Designing a Minibinder Against a Bacterial SixA Homolog

The target is a bacterial homolog of the phosphohistidine phosphatase SixA, a family of enzymes that remove phosphate from phosphorylated histidine. The sequence shown may be a single domain of the protein.

Target sequence: MNIFIMRHGEAEVMANSDKARHLTVYGSKQAFLQGQWLKQHLSTLVINSLDRILVSPYVRAQETFHQVNQAFDLELENKFEIWEGITPYGHAHSVIDYLEVLKDEGVKSVLIVSHLPLVGEIVAELYGKRNPISFYPATIAQLLWDGNKSEILMHQASPVIYLK

The binder is a helical minibinder of 92 residues.

Starting design: LRDRARAVIADLQRAFQRLGLDPALQRRLLKFVRRQLDGATDEEQFRFQLRSAFQAASRVVDRHAGAPGRQELQDLFRGYLRDADAFARRRQ

Here is the predicted structure of the unmutated complex.
Amino acid sequence: MNIFIMRHGEAEVMANSDKARHLTVYGSKQAFLQGQWLKQHLSTLVINSLDRILVSPYVRAQETFHQVNQAFDLELENKFEIWEGITPYGHAHSVIDYLEVLKDEGVKSVLIVSHLPLVGEIVAELYGKRNPISFYPATIAQLLWDGNKSEILMHQASPVIYLK
Amino acid sequence: LRDRARAVIADLQRAFQRLGLDPALQRRLLKFVRRQLDGATDEEQFRFQLRSAFQAASRVVDRHAGAPGRQELQDLFRGYLRDADAFARRRQ
């Protein structure tokens, strides 16, 4: 199974609640560019599509997914699900347990749109060692997982964007 | 928390049997939910794990048994959420 782990884009510092914090304009552009990169990157793989997308219910994560989906010409709309297990209060072992269910259903590729510190904790749990990846906003890590062992294939940070 | 987790698992097992889910799928889902609930160490964590586990399980059931199956799990979850809320209030 190819597992893509994405941190949400840059978010506004202030909001009525943490759950309601929106992406900044910069964060939205990060997510869109990373969506374009992911679409192109998938085209180079044997498994060249996403089967499932797990998205945190937090506004910034949903907005991140929306931008990724725009980069995919809305093709991901029927493949995503909102899951509280990947909010900042989530647990890496619970995420791996659900990935086992998805693997048994025949899912070959998953995108997870989540938060620090959980994105790093999921990597560490799958990798079996300390997480070596710095998850800047909109960073995507790719892991290849056979159900027991995983390897980190790569990660992609958002390029620097200059706003006018 | 262990007695409540066992009650949840027993009810889910009966619901999965009523829905006619494939036996292998039933075993996978029961294992998943049990591991989520057994991991909880306090009421707040139990409520979170219950919500997240049922949300995921309902998605799986919807894929295999459709909307009636999803609705049955949602109804079961709402019952346990009310019980969890009442128990949490009494601890204060």

Computed scores of the interface, not laboratory measurements, stand behind every statement about binding here, and the structures are models too.

In its modelled pose, the starting design laid its second and third helices against a largely acidic face of the target. On helix 2, the binder's Arg28 paired with target Asp104, Arg35 bridged to Asp97 and Glu100, Phe32 nestled against Asp97, Tyr98 and Val101, and Gln36 hydrogen-bonded to Ser94 and Asp97. On helix 3, Phe48 covered Tyr89 and Gly90 and also touched Glu84, to which Arg51 formed a salt bridge. Ala56 sat on Trp83 and Tyr98, while Arg63 paired with Glu81 and Glu105 despite the nearby positive charge of target Arg52. This design was the first template, the reference for each mutant until a better one replaced it.

1. The first mutant carried three substitutions: Gln36Arg on helix 2, and Gln49Asn and Arg51Ile on helix 3. In the template, Gln36 hydrogen-bonded to target Ser94 and Asp97, Gln49 only grazed His91 and Ser94, and Arg51 formed a salt bridge with Glu84. The predicted affinity of the triple variant, set against the template, came out far behind, so the template stayed as it was. In the model, Arg36 kept Ser94 but lost the hydrogen bond to Asp97, Asn49 had no steady partner, and Ile51 still touched Glu84 without pairing with it. Losing a positive charge beside Glu84 may have contributed, but the three changes cannot be separated.

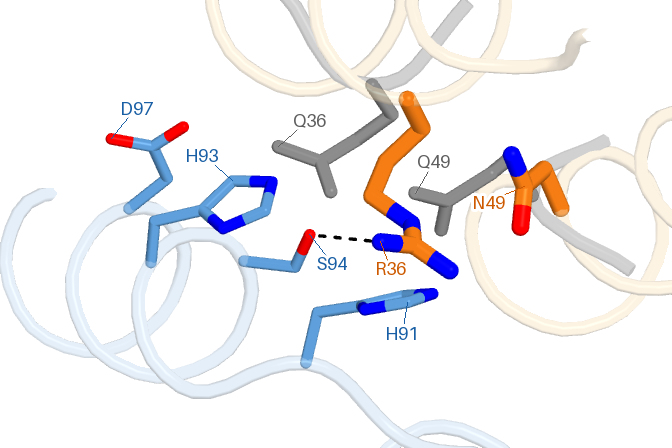
Close-up of Gln36Arg and Gln49Asn near target His91, His93, Ser94 and Asp97, with the old side chains in gray, the new ones in orange and the target's residues in blue. In every panel, a dashed line is a polar contact in that particular model; some don't hold up in repeat predictions, and the text doesn't count them.

2. The next mutant carried Ser52Val, in the middle of helix 3. The backbone of Ser52 hydrogen-bonded to target Trp83, and its side chain made no steady contact. Predicted classification: affinity-enhancing, by a plain margin, and the Ser52Val design became the template. The backbone hydrogen bond remained, and the Val52 side chain now rested against Trp83, Glu84 and Gly85. A likely reason is that a larger, nonpolar side chain gave the aromatic Trp83 something to pack against.

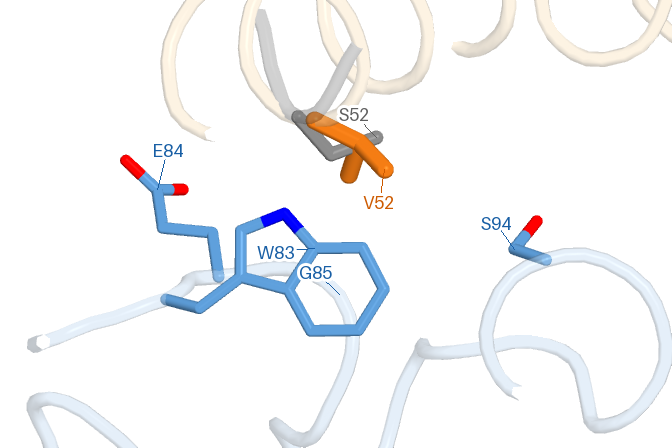
Close-up of Ser52Val, with target Trp83, Glu84, Gly85 and Ser94.

3. This mutant combined Arg28Ser and Gly39Tyr on helix 2 with Arg59Ala on helix 3. Arg28 formed a salt bridge with target Asp104 and touched Val101, Gly39 had no steady contact, and Arg59 lay against Glu81. The predicted affinity flag was up, again by a plain margin, and all three substitutions were carried into the template. Ser28 held Asp104 through a hydrogen bond in place of the salt bridge, Ala59 only skimmed Glu81 and Tyr98, and Tyr39 packed on His93 and hydrogen-bonded to Asp97. The new contacts of Tyr39 could plausibly have outweighed the lost arginine contacts, since tyrosine brings both an aromatic ring and a polar group, but no variant isolated its effect.

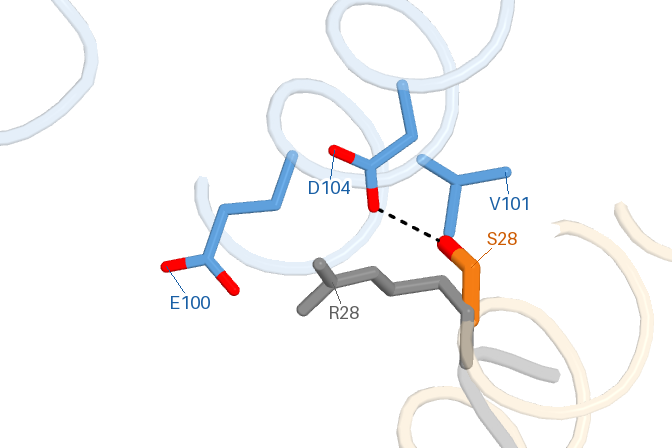
Close-up of Arg28Ser, with target Glu100, Val101 and Asp104.

4. Here Ala56Pro was made on helix 3, where Ala56 packed on target Trp83 and Tyr98. The predicted affinity of the Ala56Pro variant, set against the template, came out about even, and the template was kept. Pro56 touched the same two aromatic residues, while nearby Phe48 lost its contact with Gly90 and Gln55 gained one with Trp83. Proline is also a compact side chain, which may be why the contacts at this position held.

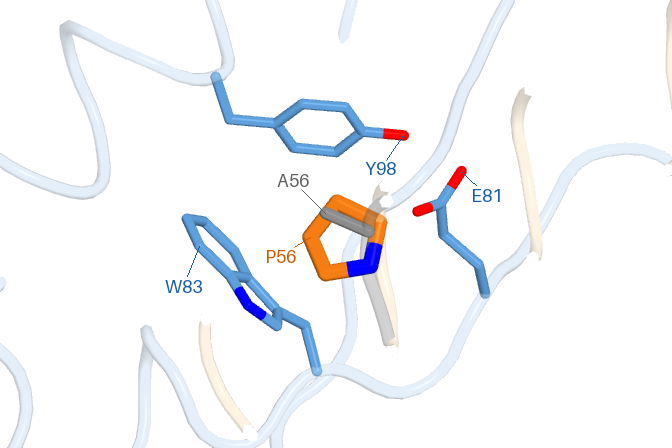
Close-up of Ala56Pro, with target Glu81, Trp83 and Tyr98.

5. This mutant carried Gln49Ala on helix 3. Gln49 sat at the edge of the interface, with only marginal contact to target His91 and Ser94. Predicted classification: affinity-neutral, and the template did not change. Ala49 reached nothing steadily, and Val52 picked up a contact with Glu84. The old side chain probably contributed little that could be lost.

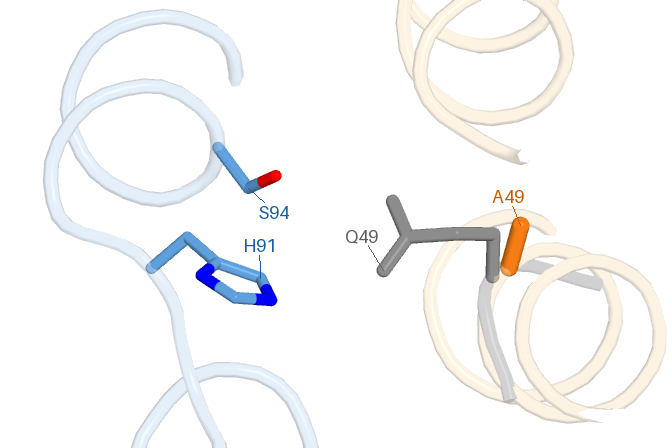
Close-up of Gln49Ala, with target His91 and Ser94.

6. Position 56 was changed again, this time by Ala56Tyr. The template's Ala56 lay against target Trp83 and Tyr98. The predicted affinity flag was down, and by a large margin, so the substitution was dropped. Tyr56 packed on Tyr98 and Val101 but no longer on Trp83, and Ser28, over on helix 2, lost both its hydrogen bond and its packing with Asp104. The likely cause is size: a bulky ring replaced a very small side chain, and contacts elsewhere were disturbed.

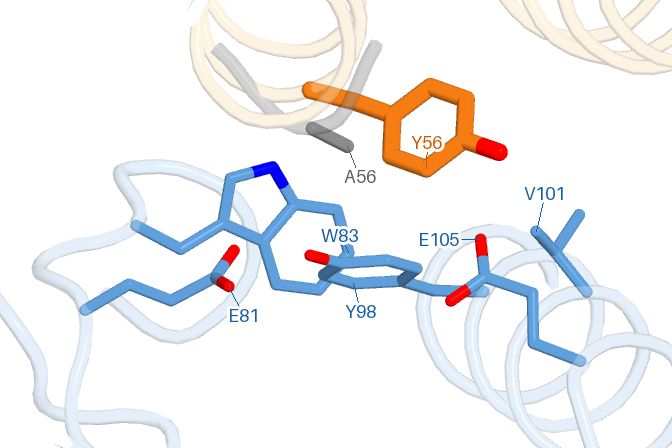
Close-up of Ala56Tyr, with target Glu81, Trp83, Tyr98, Val101 and Glu105.

7. Three substitutions fell together toward the end of helix 3: Val60Lys, Arg63Pro and His64Asn. Val60 packed on target Tyr98 and Glu105, Arg63 formed salt bridges with Glu81 and Glu105, and His64 hydrogen-bonded to Glu105. The predicted affinity of the triple variant, set against the template, came out plainly behind, and the template stood. Lys60 gained a salt bridge with Glu105 and a hydrogen bond to Tyr98, though it also came near the like charge of Arg52, while Pro63 and Asn64 had no steady contacts. The loss of Arg63's charge pairing is a reasonable suspect, but it was not tested alone.

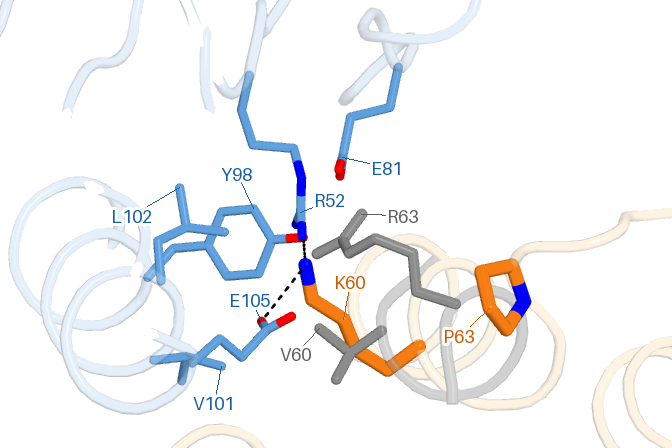
Close-up of Val60Lys and Arg63Pro, with target Arg52, Glu81, Tyr98, Val101, Leu102 and Glu105.

8. The next mutant carried Asp38Gly on helix 2, at a position with no steady target contact. Predicted classification: affinity-neutral, with the template unchanged. Gly38 made no contact either, which fits a position that does not take part directly in the interface.

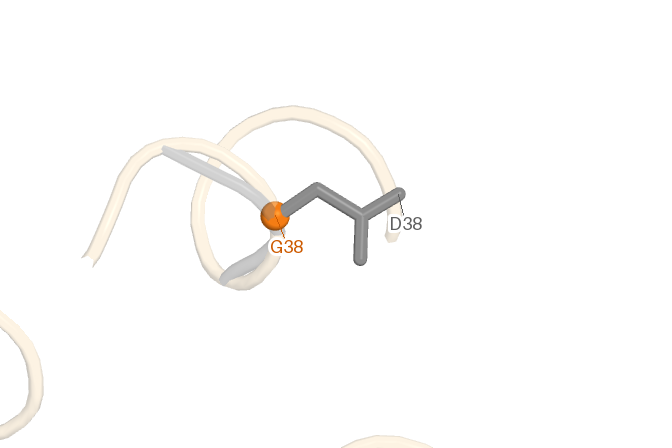
Close-up of Asp38Gly, with no target residue close enough to be drawn.

9. Gln74Glu was made on helix 4, where Gln74 had no steady contact with the target. The predicted affinity flag was flat, and the template was retained. Glu74 touched nothing on the target, so the added negative charge probably lay too far away to matter much.

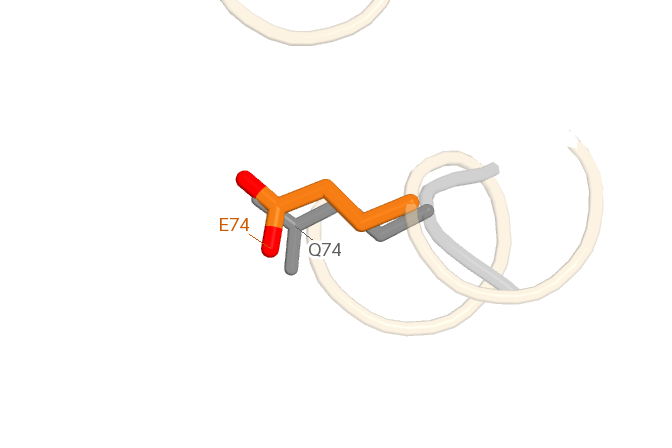
Close-up of Gln74Glu, with no target residue close enough to be drawn.

10. Ala56Phe returned to the small residue resting on target Trp83 and Tyr98. The predicted affinity of the Ala56Phe variant, set against the template, came out far behind, and alanine was kept. Phe56 still packed on both aromatic residues, yet Arg35 lost its salt bridge with Glu100 and Phe32 its contact with Val101. Bulk is again the likely problem, because keeping the local contacts did not rescue the prediction.

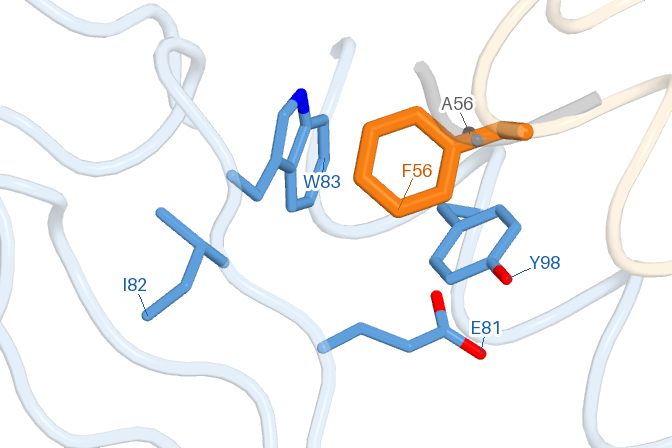
Close-up of Ala56Phe, with target Glu81, Ile82, Trp83 and Tyr98.

11. This mutant carried Arg51Lys on helix 3, where Arg51 formed a salt bridge with target Glu84. Predicted classification: affinity-neutral, and the template kept its arginine. Lys51 packed on Glu84, although no salt bridge was modelled, and Gln55 lost its hydrogen bond to the Glu84 side chain. Lysine keeps the positive charge beside an acidic residue, which may explain the even result.

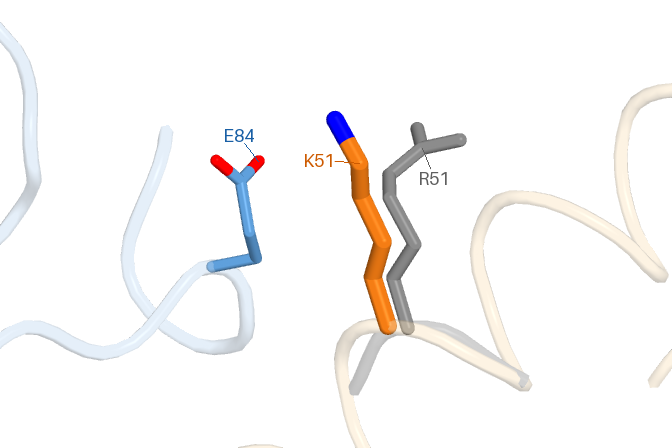
Close-up of Arg51Lys, with target Glu84.

12. Ala53Val lay next to Val52 on helix 3, but Ala53 itself had no steady target contact. The predicted affinity flag was flat, and the template stayed the same. Val53 made no contact of its own, while its neighbors shifted: Phe32 and Gln55 gained packing on Trp83, and Val60 lost Tyr98. These mixed changes do not clearly explain the result.

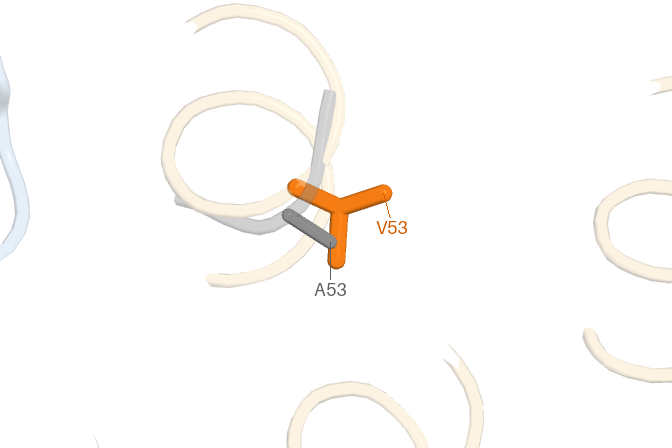
Close-up of Ala53Val, with no target residue close enough to be drawn.

13. This mutant joined Pro23Glu on helix 2 to Arg51Lys and His64Asn on helix 3. Pro23 had no steady contact, Arg51 paired with target Glu84, and His64 packed on and hydrogen-bonded to Glu105. The predicted affinity of the triple variant, set against the template, came out about even, and none of the changes was adopted. Glu23 made no contact, Lys51 packed on Glu84, and Asn64 kept the hydrogen bond to Glu105 but not the packing. Both polar replacements stayed close to their acidic partners, which may have limited any loss.

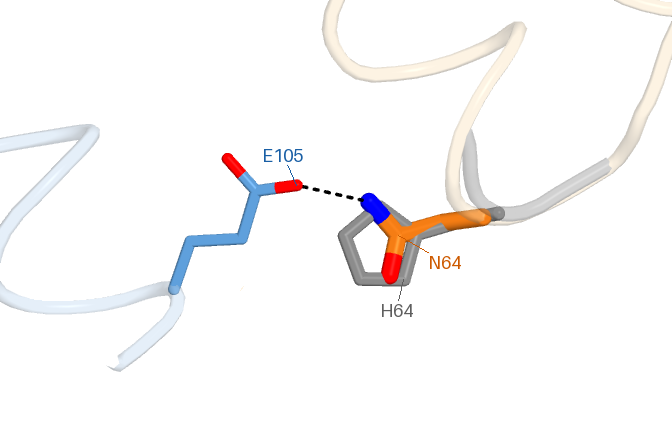
Close-up of His64Asn, with target Glu105.

14. Ser28Arg on helix 2 was combined with Phe48His and Val60Lys on helix 3. Ser28 hydrogen-bonded to target Asp104, Phe48 packed on Tyr89 and Gly90, and Val60 packed on Tyr98 and Glu105. Predicted classification: affinity-reducing, by a large margin, and the template was kept. The model did not settle on a trustworthy placement for this mutant, so its new contacts cannot be read and the cause remains open.

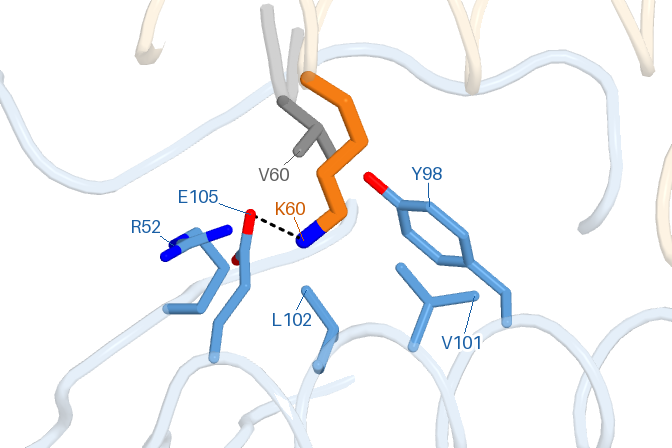
Close-up of Val60Lys, with target Arg52, Tyr98, Val101, Leu102 and Glu105.

15. This mutant carried Val33Ala on helix 2, Asp42Asn in a loop and Ala56Pro on helix 3. Val33 and Asp42 had no steady contacts, and Ala56 packed on target Trp83 and Tyr98. The predicted affinity flag was flat, and the template was not replaced. Ala33 and Asn42 still touched nothing, and Pro56 kept both aromatic contacts. As with the single proline mutant, a compact residue at position 56 appeared to be tolerated.

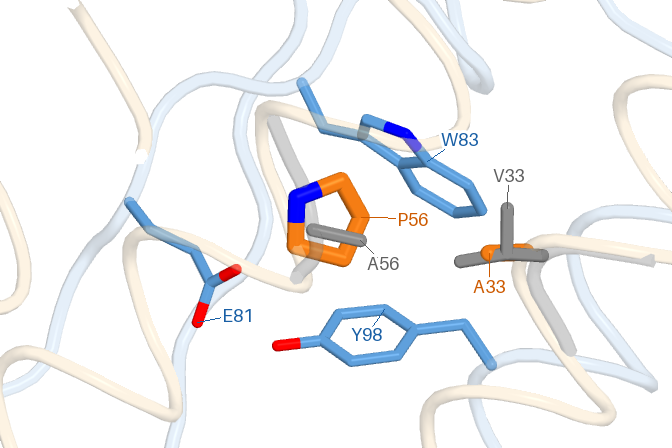
Close-up of Ala56Pro and Val33Ala, with target Glu81, Trp83 and Tyr98.

The best design overall was therefore the one that combined Ser52Val with Arg28Ser, Gly39Tyr and Arg59Ala. Its predicted affinity was far ahead of the starting design's, and its modelled interface was confident.

Final design: LRDRARAVIADLQRAFQRLGLDPALQRSLLKFVRRQLDYATDEEQFRFQLRVAFQAASAVVDRHAGAPGRQELQDLFRGYLRDADAFARRRQ

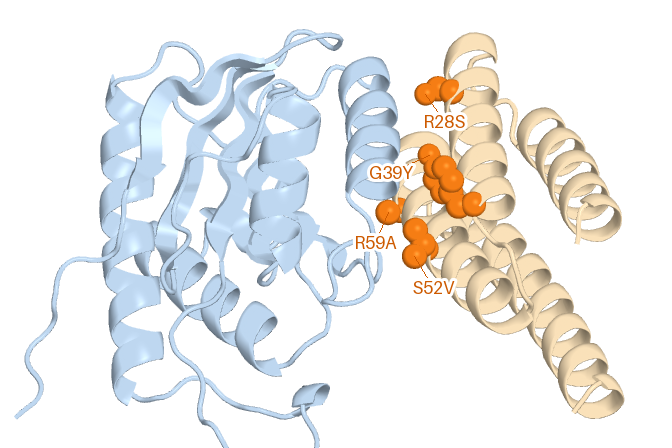
The whole final complex, with the target in pale blue, the binder in pale orange and the side chains that differ from the start as orange spheres.

What this target wants from a binder, as far as the predictions go, is a pair of helices that meets its acidic residues with polar or positive side chains and its aromatic residues with well-fitted nonpolar ones. The clearest lessons come from single substitutions. Position 52 favored valine, which packs on Trp83. Position 56 favored a small residue: alanine and proline scored alike, while tyrosine and phenylalanine were far worse. Position 51 accepted arginine or lysine beside Glu84, and isoleucine appeared only in a losing group.

Other lessons are less certain. Tyr39 arrived in a winning group and reaches His93 and Asp97, so an aromatic residue with a polar group looks promising there. Serine at 28 came in the same group, and arginine was part of the starting design, so neither can be ranked alone. Arg63, facing Glu81 and Glu105, seems worth keeping, though its loss was tested only alongside other changes. Lysine at 60 appeared in two losing groups, which makes valine the safer choice. Asparagine at 64 gave mixed results in company. Phe32 and Arg35 were never varied, but their contacts with Asp97, Tyr98, Glu100 and Val101 argue for keeping an aromatic and a positive side chain there. The same caution suits Phe48 at Tyr89 and Gly90, and Gln36 at Ser94 and Asp97, whose replacements were tried only in losing groups.

Changes at positions that touch little or nothing, such as 38, 49, 53 and 74, made little predicted difference. The predictions favor spending effort on the contacting faces of helices 2 and 3, and avoiding bulk at position 56 and the loss of positive charge near the target's glutamates.